# A minibinder against a Rhodococcus muconolactone isomerase domain protein

The target is a muconolactone isomerase domain-containing protein from Rhodococcus: MSTTVLYMFEARLSQGQLSNEEFYSRWLSEAEYAASLVEAGVIKSAYKVPGEHRVVVIADLDSPERIDDVIHSLPLFKNGLWPQVQHTWTPLRLYTDWTEDLKALACGRTPMRAKDAEE

The starting binder is a helical design of 67 residues: SEEAEEALRARIREVIERARREGGDPIFALLDFVGDFISEEDVSSEESAAAHRLNAAYIRELREEAR

A model of the two together, with the target as the first chain:
């Protein structure tokens, strides 16, 4: 069995002392960058929360340390707004992988995964 | 412009090749470069659009090569 881990990135942007025009201009640059990453397959999907300065992104990264690489590349990081961004990263499992675990658990067994089966 | 886009392609190829020579990851070197480029104060909307298009295209190619 193989396990796929995706990351849910959640961010809330604070306007701070920026004018509306400057704040939205910097967000536009970030959004265009994110859109190119969606097109390239690095981001699987990205969403803006209506009524809030908040976004939700599902990212396909090779490893957790790539989170820092992505953050450092972001326009919001490079233009100095990152300290005004509240963010979280949550590792996710595919629900179908959890379903396979549940098949074992429902029978009182410990799930068997590819790395555990290498013995 | 077409001339500006060609110059950007040349800069991107250099970034990728430098990363390879130095044993780094060309995908993340490109990501870092593009992030810097589009964050400059005097980048036009046309230049930004070109950078985004090229970023997606080169990242897609680089990911295919790594497989």
């Amino acid at each position: 069995m193989s396990t796929t881990v995706l990351y849910m990135f959640e961010a809330r942007l604070s306007q701070g002392q920026l004018s509306n025009e400057e704040f939205y201009s910097r967000w536009l640059s970030e959004a265009e960058y994110a859109a190119s990453l969606v097109e390239a397959g690095v981001i699987k999907s990205a969403y803006k929360v209506p009524g809030e300065h908040r976004v939700v992104v599902i990212a396909d990264l090779d490893s957790p340390e790539r989170i820092d690489d992505v953050i450092h590349s972001l326009p919001l990081f490079k233009n100095g707004l990152w300290p005004q961004v509240q963010h979280t990263w949550t590792p996710l499992r595919l629900y179908t992988d959890w379903t396979e675990d549940l098949k074992a658990l429902a029978c009182g067994r410990t799930p068997m995964r590819a790395k555990d089966a290498e013995e | 412009s077409e001339e500006a886009e060609e110059a950007l392609r040349a800069r991107i190829r250099e970034v990728i090749e430098r990363a390879r020579r130095e044993g780094g990851d060309p995908i993340f070197a490109l990501l870092d470069f593009v992030g810097d480029f589009i964050s400059e104060e005097d980048v036009s909307s046309e230049e930004s659009a070109a950078a985004h298009r090229l970023n997606a295209a080169y990242i897609r190619e680089l990911r295919e090569e790594a497989r």

The site is mostly helical. One stretch of the target runs from S29 through Y33, S36 and A40 to a loop at G41, and another presents R66, D69, V70, P75 and K78. The binder's helix 2 touches both stretches, while its helix 3 follows the first. All structures and effects on binding here are computed, not measured, and may be mistaken.

Each design makes one substitution in the binder and is compared with the parent sequence, the best one so far.

## Helix 2, from the target's K78 to R66

The first design is S39→M, at a binder serine that only grazes the target's P75 and K78. Predicted binding is about the same, and the serine stays. Methionine lies against P75, K78 and N79, but the binder's I38 loses contact with P75, so the gain may be offset.

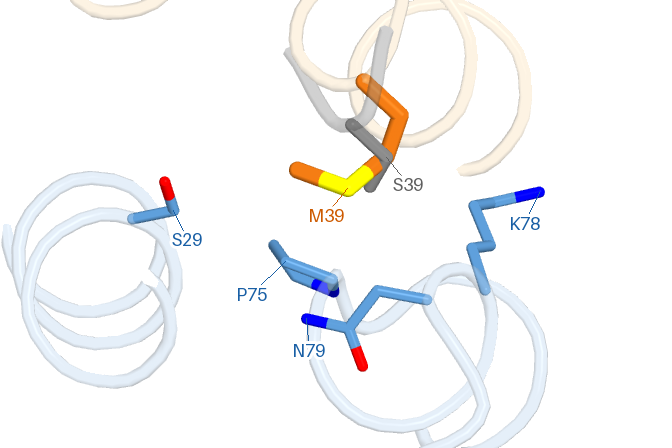
S39→M beside the target's S29, P75, K78 and N79, with the old side chain in gray, the new one in orange and target residues in blue. Here and below, any dashes link polar atoms that lie close in one sampled model; the text follows the consensus of the predictions, so the two can differ.

F28→Y adds a hydroxyl to a ring that rests on the target's R66, D69 and V70. This design is a much better predicted binder and becomes the parent sequence. Tyrosine keeps R66 and D69 and loses V70. No new hydrogen bond accounts for the gain, though a ring with a polar tip may suit these charged neighbours better.

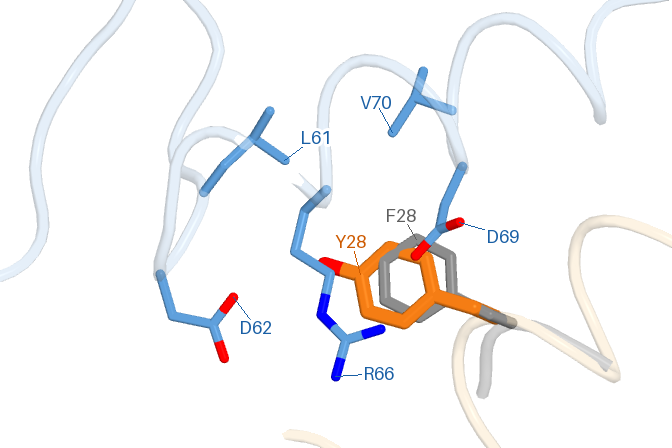
F28→Y with the target's L61, D62, R66, D69 and V70.

Y28→W enlarges that same ring, which now sits against the target's R66 and D69. The design is predicted to bind much worse, and tyrosine is retained. The complex cannot be modelled reliably, so there are no new contacts to interpret. The double ring may be too bulky for this spot.

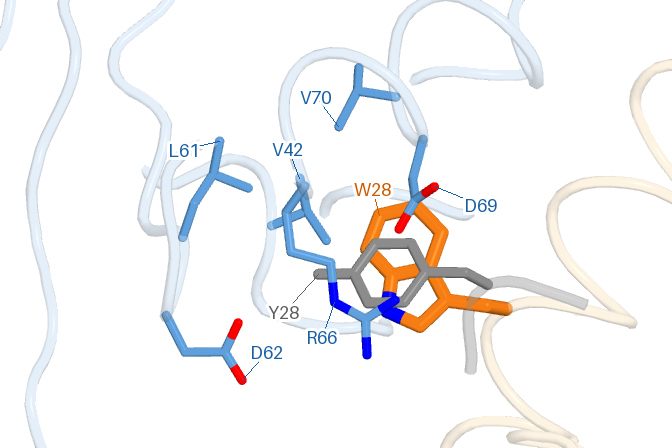
Y28→W with the target's V42, L61, D62, R66, D69 and V70.

The binder's D36 lies against the target's K78 and forms a salt bridge with it. D36→N, which removes the charge, gives a poorer predicted binder and is dropped. Asparagine still touches K78, with a hydrogen bond in place of the salt bridge, but one substitution cannot show that charge is the cause.

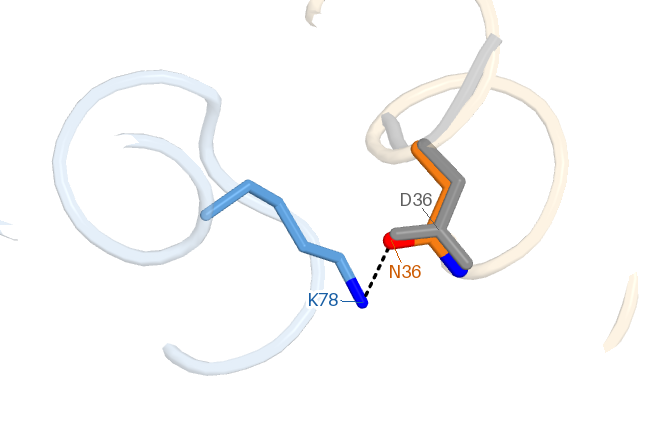
D36→N with the target's K78.

## Helix 3, from the target's S36 to G41

A56→L puts a larger hydrophobic group where the binder's alanine meets the target's S36 and E39. It is predicted to bind worse, so alanine stays. Leucine touches A35 and E39, and the binder's L31 and I59 gain contacts. However, the binder's R60 and R63 lose their hydrogen bonds to the target backbone, and its V34 leaves Y33. The extra bulk probably shifts how the helix sits.

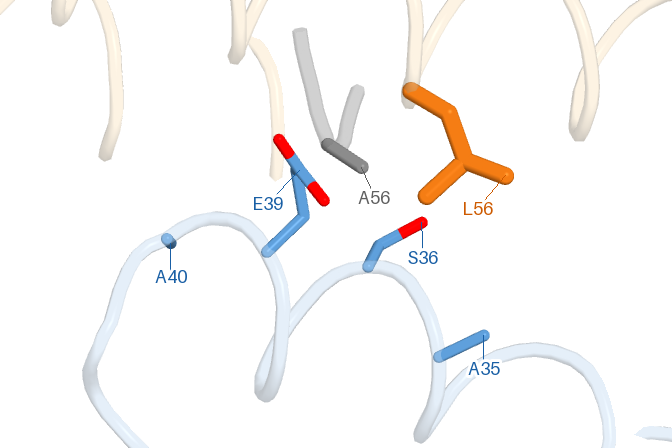
A56→L with the target's A35, S36, E39 and A40.

R63→M replaces a binder arginine that touches the target's G41 and V42, hydrogen-bonds to the backbone of G41 and D60, and forms a salt bridge with D60. The result is a much poorer predicted binder, and it is set aside. Methionine only brushes A40. It has neither a charge nor hydrogen-bond donors on its side chain, which likely explains the loss.

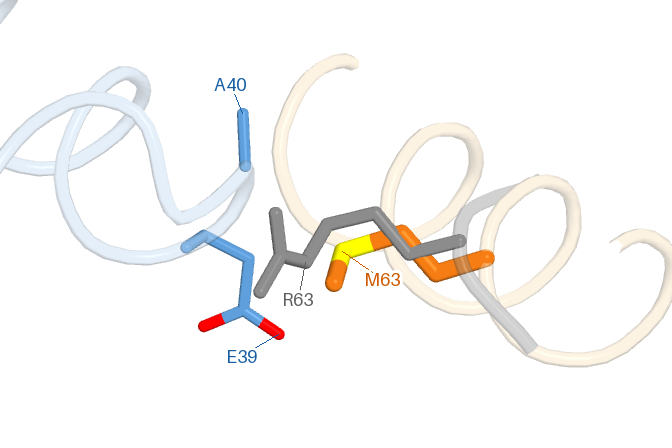
R63→M with the target's E39 and A40, the old binder laid onto the new pose.

## The middle of helix 2

G35→L adds a side chain where the binder has only slight contact with the target's Y33, S73 and K78. This design is predicted to bind much worse, and glycine remains. Leucine presses against Y33, P75 and K78, and a few contacts appear elsewhere, but the binder's I38 loses Y33 and P75 and its D36 no longer lies against K78. Glycine seems to allow a close approach that leucine obstructs.

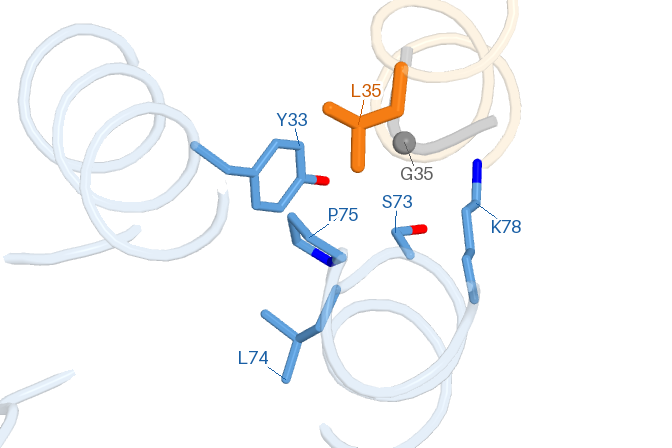
G35→L with the target's Y33, S73, L74, P75 and K78.

In the parent sequence, L31 engages the target only through a backbone hydrogen bond to Y33. L31→M is a better predicted binder and is carried forward alongside Y28. Methionine keeps that bond and reaches the target's L37, V70 and S73. Its longer, unbranched side chain probably fits this largely nonpolar patch more easily.

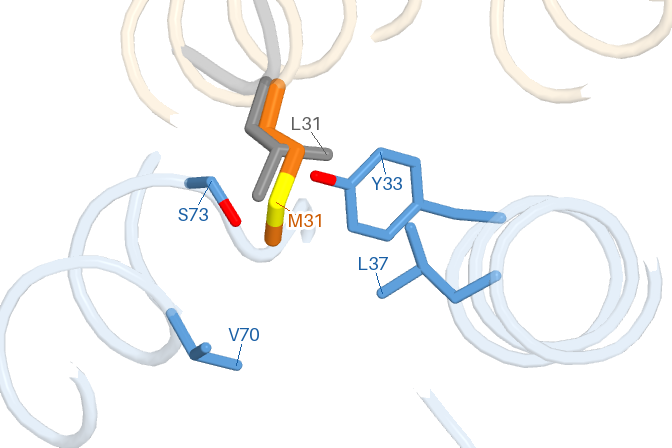
L31→M with the target's Y33, L37, V70 and S73.

D36→H offers a ring in place of the aspartate paired with the target's K78. The design is predicted to bind worse and is not kept. Histidine touches the lysine without a salt bridge or hydrogen bond. Asparagine has a hydrogen bond and also falls short, so that feature does not appear to decide the outcome.

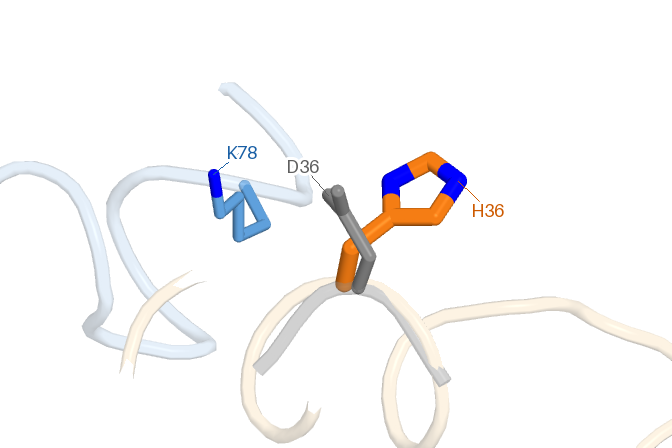
D36→H with the target's K78.

## Around the target's S36

A56→Q tries a long polar side chain at the binder alanine facing the target's S36 and E39. A poorer predicted binder results, and the parent sequence stands. Glutamine keeps both contacts and adds A40, while the binder's R63 stops resting on G41. Since leucine and glutamine differ in polarity and both disturb R63, size is the likelier problem.

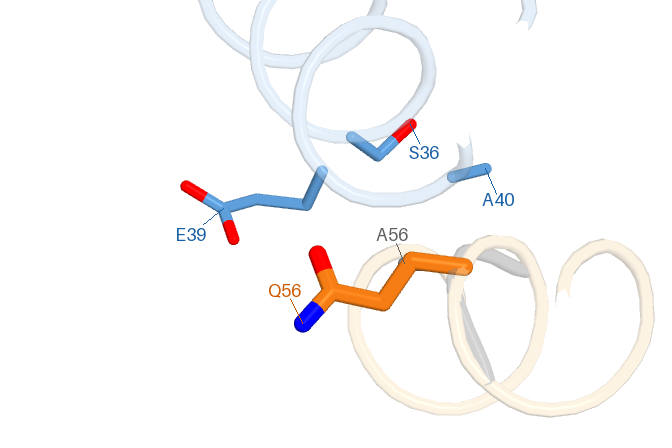
A56→Q with the target's S36, E39 and A40.

H52→N shrinks a binder residue that touches the target's E32, Y33 and S36. It is predicted to bind better, and N52 joins Y28 and M31 in the parent sequence. Asparagine touches only S36, so added contact does not explain the gain. A smaller polar side chain may let helix 3 settle more comfortably.

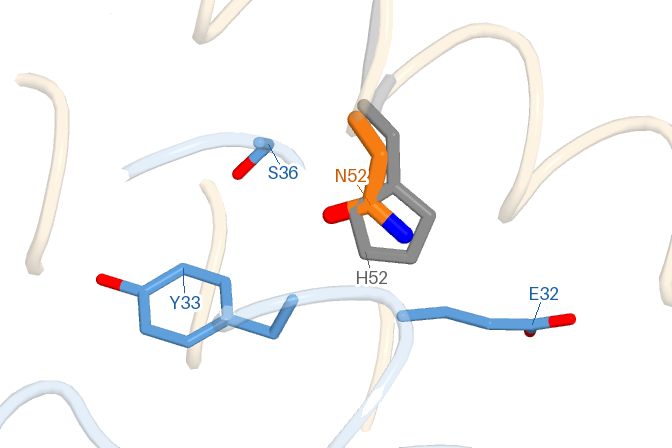
H52→N with the target's E32, Y33 and S36.

## The surface around the target's P75 and Y33

D36→L makes the binder's salt-bridge partner for the target's K78 hydrophobic. Predicted binding is essentially unchanged, and aspartate stays. Leucine lies against K78, the binder's S39 gains contact with P75, and its D25 is no longer close to the like-charged target D62. These changes may compensate, and the salt bridge appears to be dispensable.

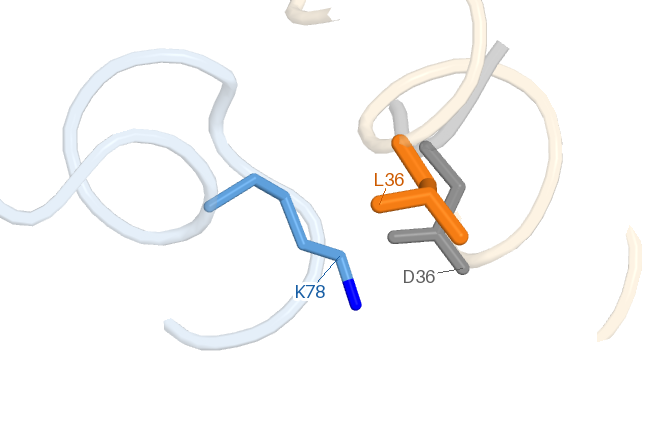
D36→L with the target's K78.

S39→R brings a long, positive side chain to a binder position that lightly touches the target's P75, K78 and N79. The design is a poorer predicted binder and goes no further. Arginine contacts only K78. Because the long but neutral methionine is tolerated, repulsion from the lysine is a plausible cause.

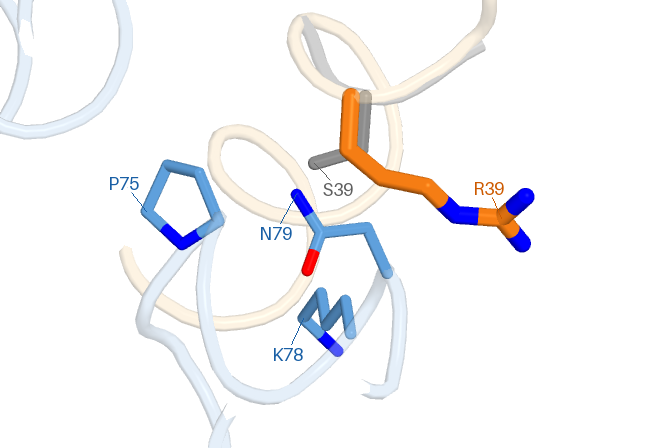
S39→R with the target's P75, K78 and N79.

D36→T sets a small hydroxyl-bearing residue where aspartate pairs with the target's K78. It is predicted to bind about as well as the parent sequence, which is retained. Threonine touches the lysine and hydrogen-bonds to it, just as asparagine does. The contacts do not explain why threonine and leucine are tolerated while asparagine and histidine are not, and the two pairs are tested in different parent sequences.

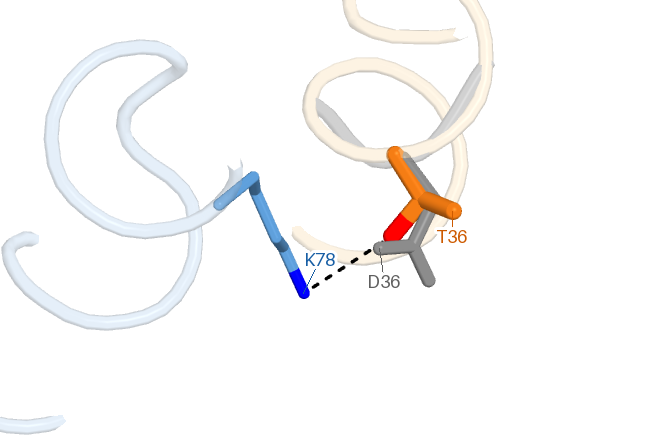
D36→T with the target's K78.

On helix 3, the binder's N55 hydrogen-bonds to the target's S36. With N55→W, the design is predicted to bind much worse, so asparagine is kept. Tryptophan covers Y33, S36 and L37, and the binder's M31 and R63 pick up the target's V42, but the hydrogen bond is gone. That loss, the bulk of the ring, or both may outweigh the added contact.

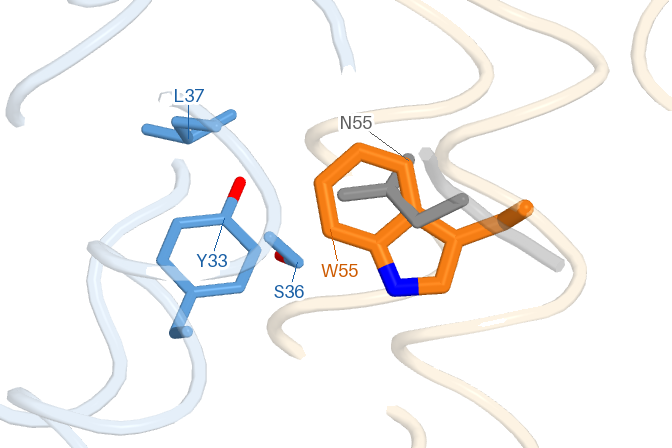
N55→W with the target's Y33, S36 and L37.

I38→V trims a carbon from the binder side chain resting on the target's Y33 and P75. Predicted binding hardly changes, and isoleucine stays. Valine keeps both contacts and gains a backbone hydrogen bond to S29, while the binder's D36 loses its salt bridge. Either branched hydrophobic residue seems able to cover the two rings.

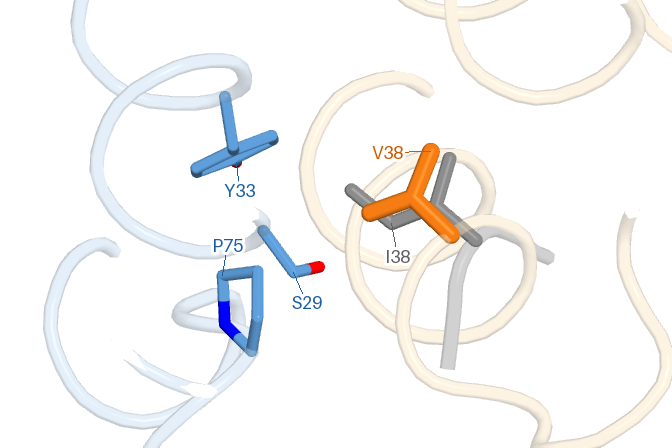
I38→V with the target's S29, Y33 and P75.

I38→K places a charge at that same contact with the target's Y33 and P75. This is a poorer predicted binder, and the substitution is discarded. Lysine holds Y33 but loses P75, and the binder's R60 loses its salt bridge with the target's E39. A flexible, charged chain probably covers this nonpolar surface less well than isoleucine or valine.

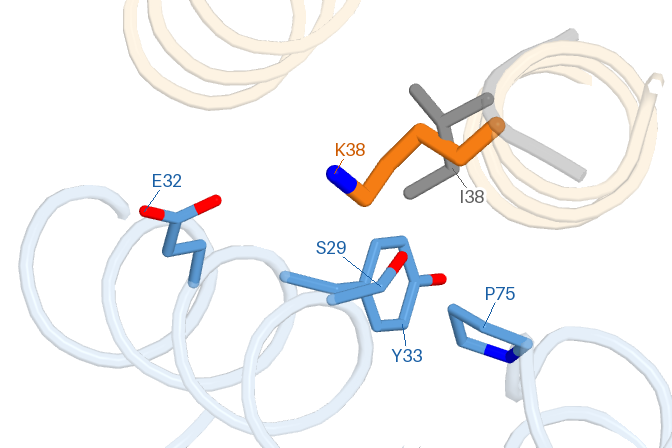
I38→K with the target's S29, E32, Y33 and P75.

## What this target wants

The best design overall carries F28→Y, L31→M and H52→N: SEEAEEALRARIREVIERARREGGDPIYALMDFVGDFISEEDVSSEESAAANRLNAAYIRELREEAR

It is predicted to bind much better than the starting design, and its interface is modelled with confidence.

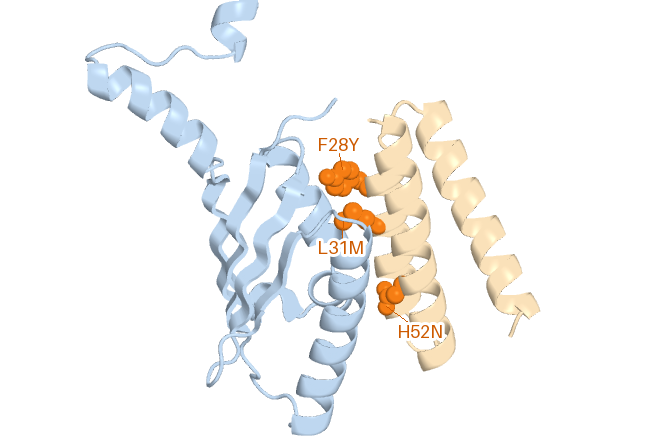
The whole final complex, with the target in pale blue, the binder in pale orange and the side chains that differ from the start as orange spheres.

On the binder's helix 2, the predictions favor tyrosine at 28 against the target's R66 and D69, and methionine at 31 reaching L37, V70 and S73. They favor glycine at 35 and a branched hydrophobic residue, isoleucine or valine, at 38 over Y33 and P75. Position 36, beside the target's K78, accepts aspartate, leucine or threonine, with asparagine and histidine less favored.

On helix 3, they favor small side chains around the target's S36: asparagine at 52, a hydrogen-bonding asparagine at 55 and alanine at 56. Arginine at 63 appears to anchor the helix through the target's backbone near G41 and a salt bridge with D60. The binder's D25, D32 and R60 form salt bridges with the target's R66, K78 and E39, respectively, but their importance is untested, as is that of the binder's V34 and I59.

The predictions disfavor tryptophan at 28, added bulk at 35, 55 or 56, positive charge at 38 or 39, and the loss of arginine at 63. Extra contact alone is a poor guide on this surface, where a larger side chain often costs its neighbours their interactions.